User: The target is a PucR C-terminal helix-turn-helix domain-containing protein from Actinomycetes.

Target sequence: MALLAEVPQDTVRGNADVAAIARIADDSPEDLETLGTYCATGSLRRAADLLHLHHSSVARHLEQTGKTLGIDLTEPTGLLRARLALTAWRLLDE

Starting nanobody, numbered sequentially: EVQLVESGGGLVQPGGSLRLSCAASGFLFVFAILHWVRQAPGKGLEWIGRIISSRNTAYAPSLKSLVTISRDNSKNTLYLQMNSLRAEDTATYYCVRALSSGPPTPDAHWGQGTTVTVSS

Folding the sequences together gives this model.
């Protein structure tokens, strides 16, 4: 999102959601790929297909990741919050 | 369907440099864990390194100063830059999509490979 690119990088790094995603990327990058794929598809089934995992494994990883983030990934506002944090984290890669 | 297509291999003189490419499709590239692995003729598989993001890479210790892995998410393309090439770098180079950050197993998604020959 072009608007997020205008936020200062130090502000983005200080955001609690972004910091938690950065820790997941360092500690359990497999969980980040699962989260990212789910956020992109909005569908457990489609995420499982793209990940080549059973949907129950994807669901388990997402539940655990949601707890780590303090975000309810099953709710629309939670999913939006996760998508924004992931996008902001990706822009730091620039 | 996961597809990984390596390119950029060929004949190169010792001391030279080469950049390999891997065009990817069938999965969400931007968050994928991607690896380079090579196999010299008659030898086993040797893990080169992996990339999660531009700031999260890991390399085999013996290759750390000689190779760089990068990605271009807008082109769904993984790269391997190799410098100071020697005859021992002669191998088939594979792009691999795996679900772990450790060295990939043969049951991961592998490309068909691109062959690099380092010879005078």
């Amino acid at each position: 999102m072009a608007l997020l690119a205008e936020v200062p990088q130090d502000t983005v790094r200080g955001n609690a959601d972004v910091a938690a995603i950065a820790r997941i990327a360092d500690d359990s990058p497999e969980d980040l790929e699962t989260l990212g794929t789910y956020c992109a598809t909005g569908s457990l089934r489609r995420a499982a297909d793209l990940l080549h995992l059973h949907h129950s494994s994807v669901a388990r990883h997402l539940e655990q990741t949601g707890k780590t983030l303090g975000i309810d990934l099953t709710e629309p506002t939670g999913l939006l919050r996760a998508r924004l944090a992931l996008t902001a984290w990706r822009l730091l890669d620039e | 369907e996961v597809q990984l297509v390596e390119s950029g291999g060929g004949l190169v003189q010792p001391g030279g440099s080469l950049r390999l490419s891997c065009a990817a499709s069938g999965f969400l590239f931007v968050f994928a864990i991607l690896h380079w692995v090579r196999q010299a003729p008659g030898k086993g598989l040797e893990w080169i390194g992996r990339i999660i993001s531009s700031r999260n890479t890991a390399y085999a210790p013996s290759l750390k100063s000689l190779v760089t892995i990068s990605r271009d998410n807008s082109k769904n393309t993984l790269y391997l830059q190799m410098n100071s090439l020697r005859a021992e770098d002669t191998a088939t180079y594979y792009c691999v999509r795996a679900l772990s950050s450790g060295p990939p197993t043969p049951d991961a998604h592998w490309g068909q490979g691109t062959t690099v020959t380092v010879s005078s």

Advisor: All structures and binding changes here are computed predictions, not measurements.

User: The first mutant combines L28T in the nanobody's CDR1 with R97Y in CDR3. The starting design has no reliable pose, so what the old residues touch is unknown. Can the mutant out-bind it?

Advisor: No, it is predicted to fall short. It shrinks a hydrophobic side chain and trades a positive charge for a ring, but its pose is also uncertain, so contacts cannot explain the loss.

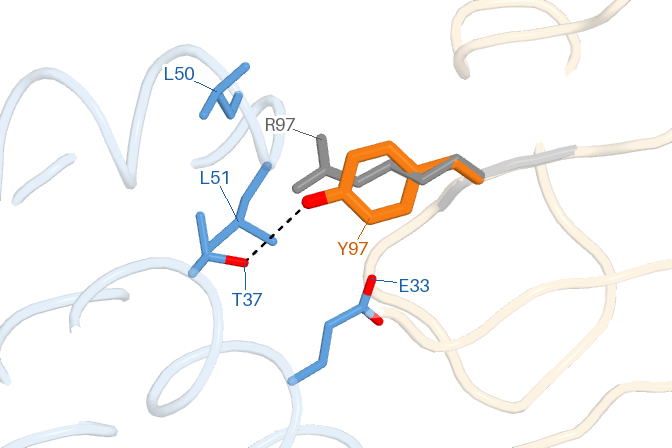
R97Y near target E33, T37, L50 and L51, with the old binder laid onto the new pose, the old side chain gray, the new one orange and target residues blue. Only one of the repeated predictions is pictured each time, with dashes for its possible hydrogen bonds; the description keeps to bonds found in a majority of the models.

User: Will the target be bound less tightly after R97A alone?

Advisor: Yes, less tightly, by prediction. Alanine removes both the charge and the reach of this CDR3 arginine, and without a dependable pose either could be the cause.

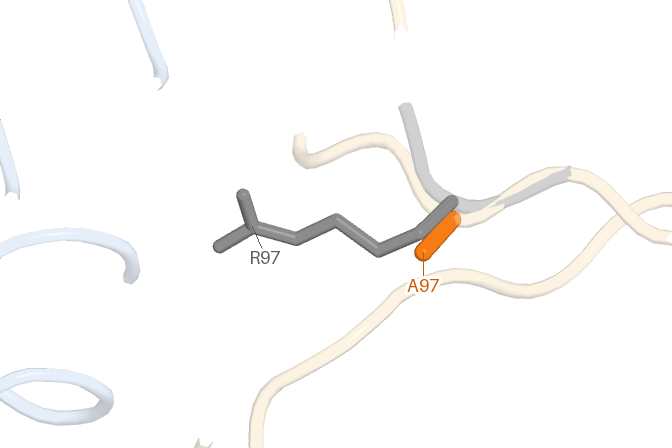
R97A, with the old binder laid onto the new pose and no target residue near enough to draw.

User: Is F31L, in CDR1, a stronger or weaker binder than the start?

Advisor: Weaker, as modelled. Leucine is still hydrophobic, which hints that the ring's size or flatness matters, though there are no trustworthy contacts to confirm it.

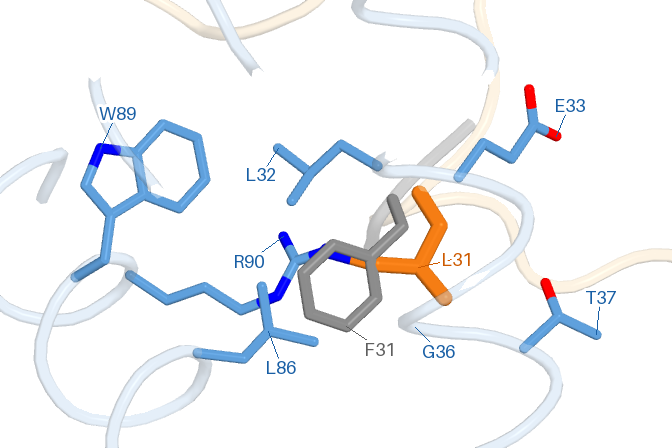
F31L among target L32, E33, G36, L86, W89 and R90.

User: Can G26F in CDR1, together with R55E in CDR2, out-bind the start?

Advisor: No, it falls short in the prediction. One swap replaces a flexible glycine with a bulky ring and the other reverses a charge. The pose stays unresolved, and their effects cannot be separated.

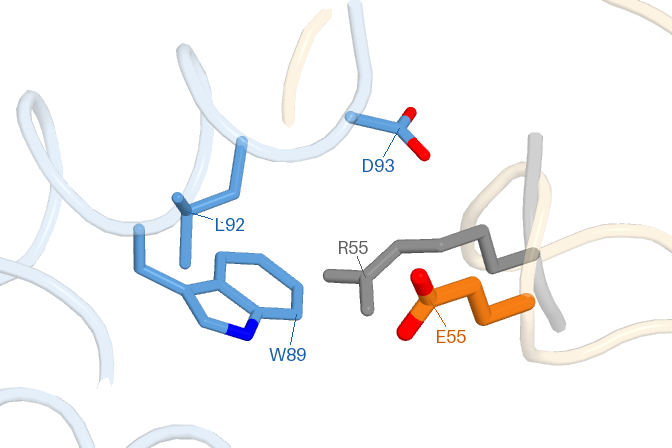
R55E near target W89, L92 and D93.

User: Back in CDR1, will the target be held less tightly after F31D?

Advisor: Yes, a looser hold is expected, again with no settled pose. Both a greasy and a charged replacement lose, suggesting that this position prefers an aromatic ring.

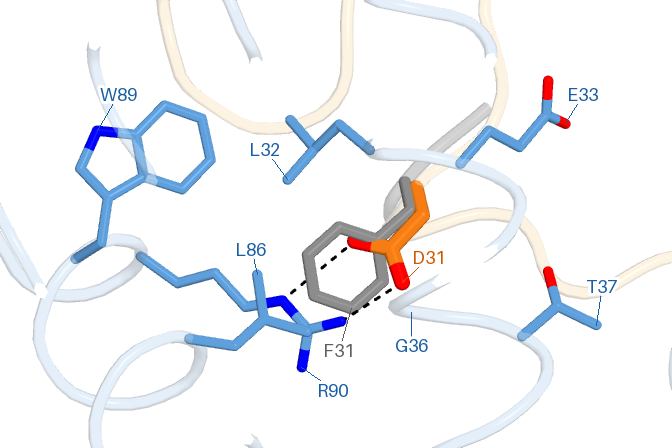
F31D among target L32, E33, G36, L86, W89 and R90.

User: Is the neighbouring swap, A32S, stronger or weaker than the start?

Advisor: Neither, it is predicted to be about on par. The added hydroxyl seems to matter little, and the placement remains uncertain. The starting design is still the current lead.

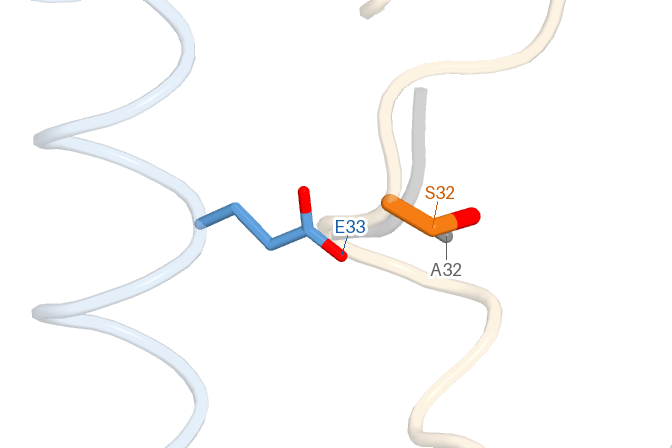
A32S beside target E33.

User: Can S53R, in CDR2, out-bind the current lead?

Advisor: No, its computed binding falls short. A long, charged side chain may fit poorly where serine sits, but no reliable pose supports that guess.

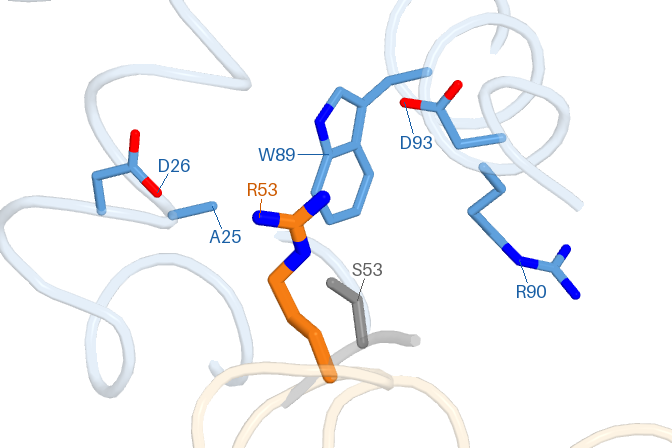
S53R near target A25, D26, W89, R90 and D93.

User: Will the target be bound less tightly after L28Y in CDR1 and L99F in CDR3, two leucines with unknown contacts?

Advisor: No, more tightly, the prediction says, and a credible pose appears. The binder's Y28 lies against target G36, T37 and A40, while its F99 nestles among target E30, E33, L51, L53 and H61. The rings plausibly cover these surfaces better than leucine, though neither earns the credit alone. This mutant becomes the current lead.

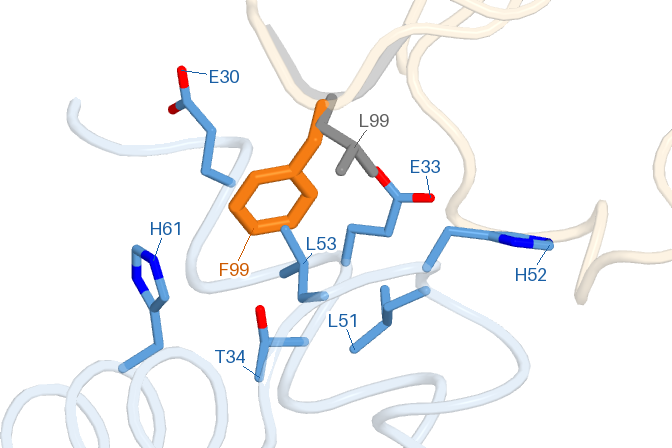
L99F among target E30, E33, L51, L53 and H61.

User: Next come Y28W and, in CDR3, S101G. Y28 has those three partners, while S101 touches target P29 and makes a backbone hydrogen bond to target E30. Stronger or weaker?

Advisor: Weaker, by prediction. W28 keeps only target A40, G101 just grazes target P29 and E30, and the binder's F31 loses target L32. Tryptophan may be too bulky, or glycine may loosen the loop.

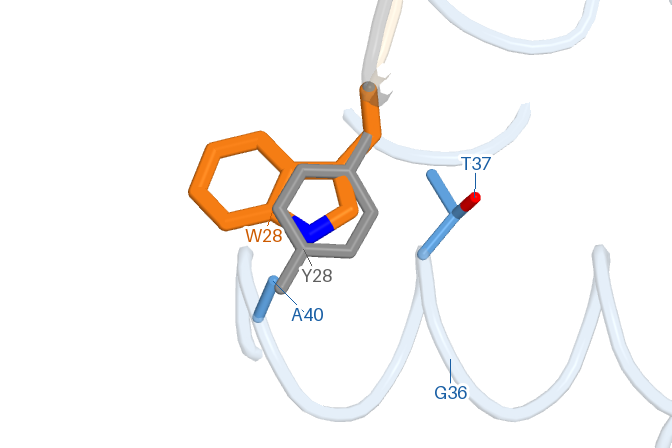
Y28W beside target G36, T37 and A40.

User: Can Y28I alone, removing the ring from target G36, T37 and A40, out-bind the current lead?

Advisor: No, it is predicted to tie. I28 meets target T37 and L50. Elsewhere, the binder's F31 loses target L32 and W89, and its R97 loses a hydrogen bond to the target L51 backbone. The new packing may offset those losses, so a ring seems optional here. The current lead keeps Y28.

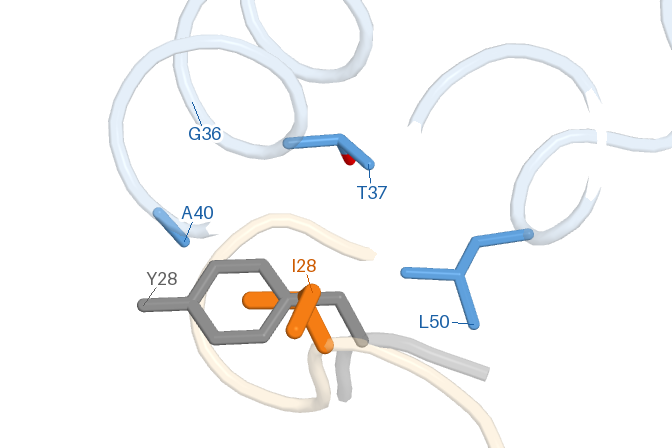
Y28I beside target G36, T37, A40 and L50.

User: The binder's F99 sits among target E30, E33, L51, L53 and H61. Will the target be bound less tightly after F99H?

Advisor: Yes, less tightly, as modelled. H99 hydrogen-bonds to target E33 and the L51 backbone and still touches L51 and L53, but gives up E30 and H61. The binder's R97 also loses its bond to that backbone. New polar contacts apparently do not repay the loss of phenylalanine's broader hydrophobic fit.

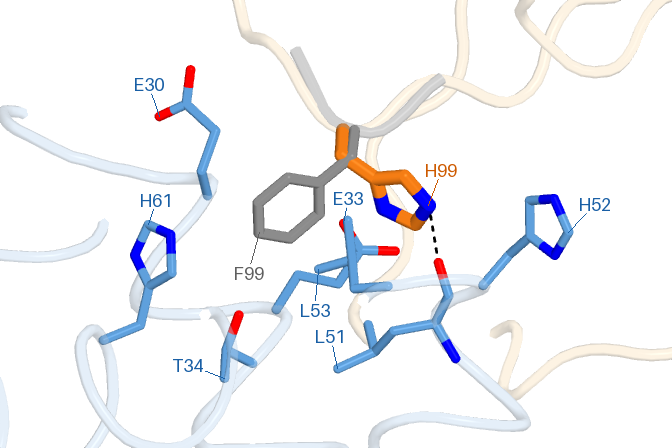
F99H among target E30, E33, L51, L53 and H61.

User: Now Y28I comes with F31Y. Y28 covers target G36, T37 and A40, and F31 touches target L32, G36, L86, W89 and R90. Is this mutant stronger or weaker?

Advisor: Stronger in the prediction, and it becomes the current lead. I28 contacts target T37, A40 and L50, and Y31 rests on target E33, G36, L86 and W89. The binder's R55 and R97 lose hydrogen bonds to the target backbone at L92 and L51, respectively. Since Y28I alone ties, F31Y probably supplies the gain, perhaps because tyrosine keeps the ring while suiting a partly polar surface.

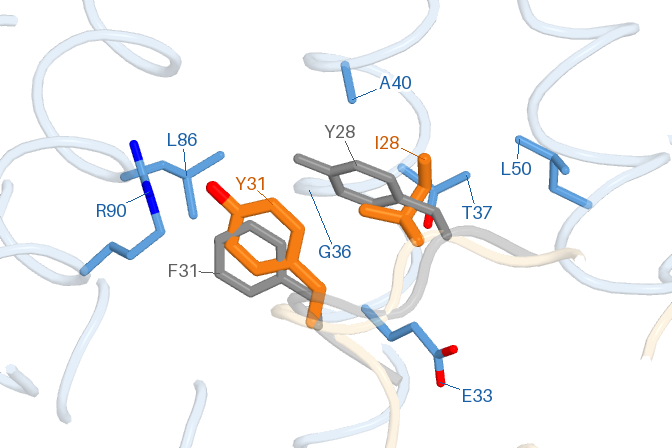
F31Y and Y28I with target E33, G36, T37, A40, L50 and L86.

User: Can I28F with S53Q out-bind that design? I28 touches target T37, A40 and L50, and S53 leans on target W89.

Advisor: No, it is predicted to fall far short. F28 keeps target T37 and A40 but not L50, while Q53 reaches target L32 and W89. The binder's V30 loses target R90 and its Y31 loses target W89. The larger side chains may displace CDR1, outweighing any relief as binder R55 moves away from the like-charged target R13. Neither swap can be blamed alone.

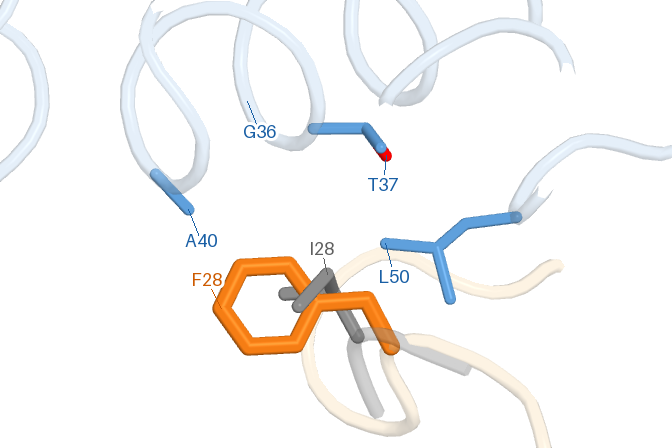
I28F beside target G36, T37, A40 and L50.

User: I33 in CDR1 rests against target P29 and E30, and S101 has its backbone hydrogen bond to that E30. Will binding be less tight after I33V and S101Y?

Advisor: Yes, far less tight, by prediction, and the pose is no longer reliable. Trimming one side chain and enlarging another at the same target patch may spoil the fit, but there are no contacts to show how.

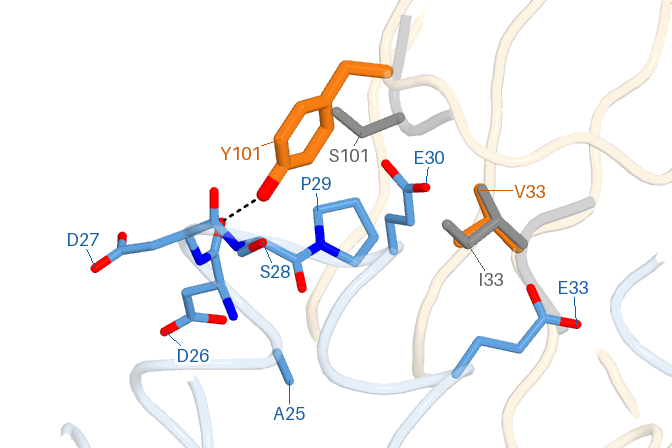
S101Y and I33V near target D26, P29, E30 and E33.

User: I52 in CDR2 also touches target P29. Is I52S a stronger or weaker binder?

Advisor: Stronger, as computed, so it joins the current lead. S52 still touches target P29. The binder's S54 now meets target A25 and hydrogen-bonds to target D26, and its R55 forms a salt bridge with target D93. Binder I28 loses target A40, and binder Y31 and S53 lose target W89. The smaller residue probably lets CDR2 settle where its polar groups find partners.

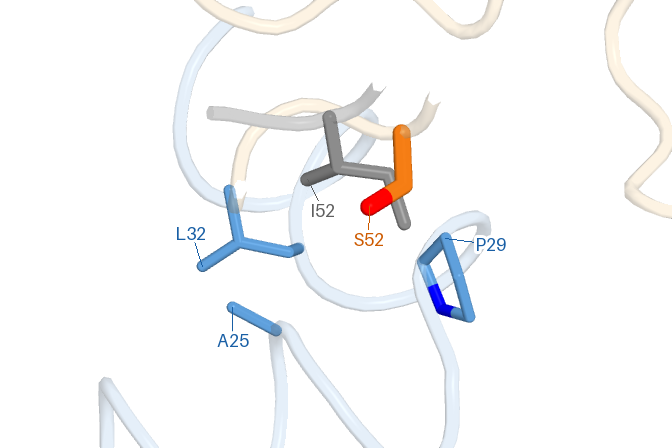
I52S near target A25, P29 and L32.

User: Can I33V with the CDR3 swap S100K out-bind the current lead? I33 lies on target P29 and E30, and S100 only brushes that E30.

Advisor: No, its predicted binding falls far short. V33 keeps only target P29, and K100 finds no lasting partner despite the nearby acid. The binder also loses S52 against target P29, S54 against target A25, and R97's hydrogen bond to the target L50 backbone. Both mutants carrying I33V fare badly, which casts suspicion on the shorter side chain without isolating it.

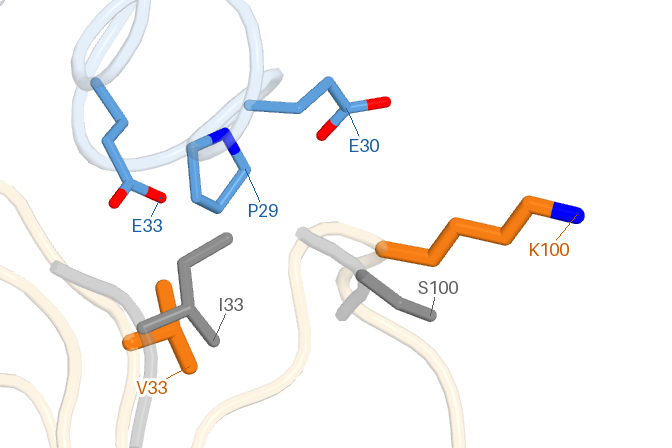
I33V and S100K near target P29, E30 and E33.

User: A58 in CDR2 makes no consistent target contact. Will the target be bound less tightly after A58K?

Advisor: No, about equally tightly, as modelled. K58 finds no partner either, which probably explains the tie, although binder R97 picks up a contact with target L51. The swap is not kept.

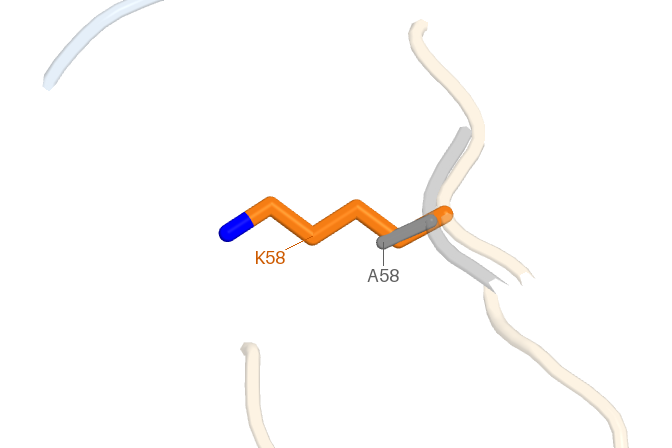
A58K, with no target residue near enough to draw.

User: S54 in CDR2 touches target A25 and hydrogen-bonds to target D26. Is S54G stronger or weaker?

Advisor: It is expected to be weaker. G54 merely skims target A25 and W89, and the bond to D26 is gone. Serine's hydroxyl appears to be a useful partner for that carboxylate.

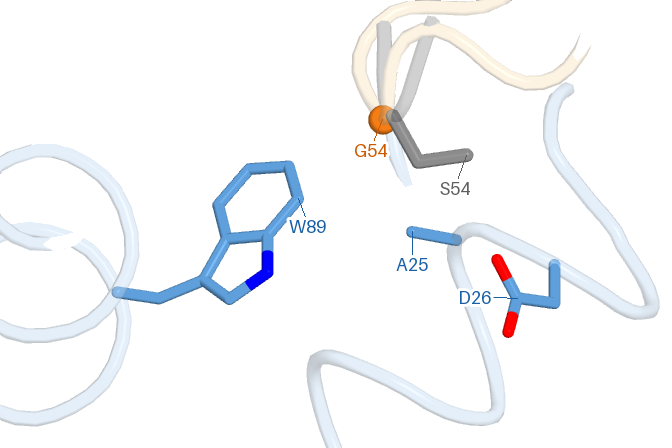
S54G near target A25, D26 and W89.

User: In CDR3, R97 forms a salt bridge with target E33 and a hydrogen bond to the target L50 backbone, while P106 has no regular contact. Can R97W with P106E out-bind the current lead?

Advisor: Yes, it is predicted to, and both swaps are kept. W97 hydrogen-bonds to target E33 and lies against target L51 and H52, while E106 engages nothing consistently. Binder F99 gains target T34 but loses L51, and binder I28 loses target L50. Tryptophan may help by offering both a hydrogen-bond donor and a broad face, though an indirect effect of P106E cannot be excluded. Not every ring need work, since R97Y loses when paired with L28T in the starting design.

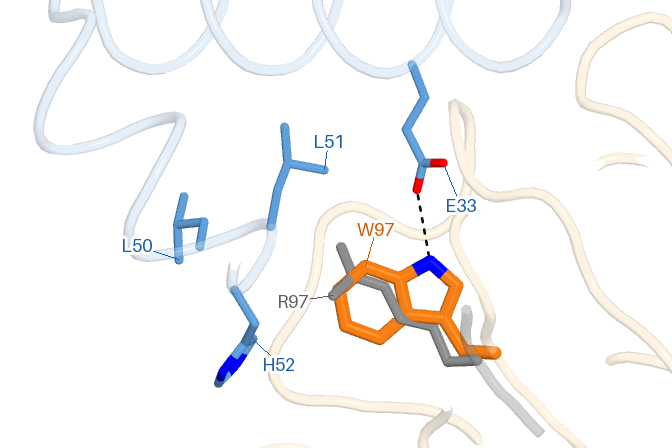
R97W beside target E33, L50, L51 and H52.

User: Which design is best overall?

Advisor: That last mutant, which carries L28I, F31Y, I52S, R97W, L99F and P106E. It has a confidently modelled interface and is predicted to bind far better than the start.

Final sequence: EVQLVESGGGLVQPGGSLRLSCAASGFIFVYAILHWVRQAPGKGLEWIGRISSSRNTAYAPSLKSLVTISRDNSKNTLYLQMNSLRAEDTATYYCVWAFSSGPPTEDAHWGQGTTVTVSS

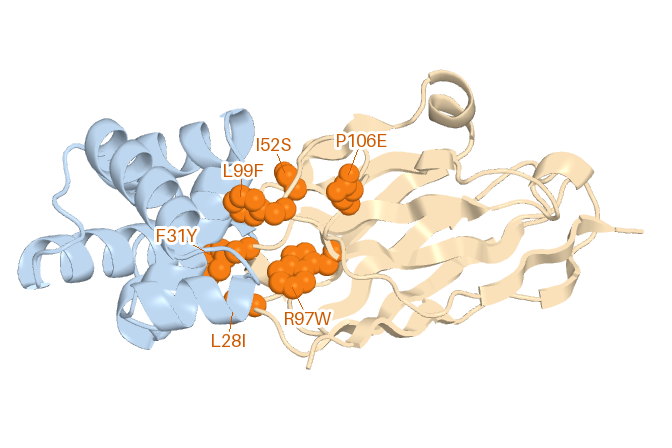
The final complex, with the target pale blue, the binder pale orange and side chains that differ from the start as orange spheres.

User: What does this target want from a binder?

Advisor: The predictions favor aromatic side chains against its largely helical surface: Y31 on target E33, G36, L86 and R90, F99 among target E30, E33, T34, L53 and H61, and probably W97 by target E33, L51 and H52. Binder position 28 accepts isoleucine or tyrosine against target T37. Around target P29 and E30, the binder's I33 and S101 seem worth keeping. In CDR2, the predictions favor a small S52 and polar partners for the target's acids, with S54 and N56 bonding to target D26 and R55 pairing with target D93.

They disfavor losing the ring at binder position 31, histidine at 99 and glycine at 54. Longer side chains at 53 also look risky. So do tryptophan or phenylalanine at 28, valine at 33, glutamate at 55, lysine at 100, and glycine or tyrosine at 101, although each of those appears only alongside another swap.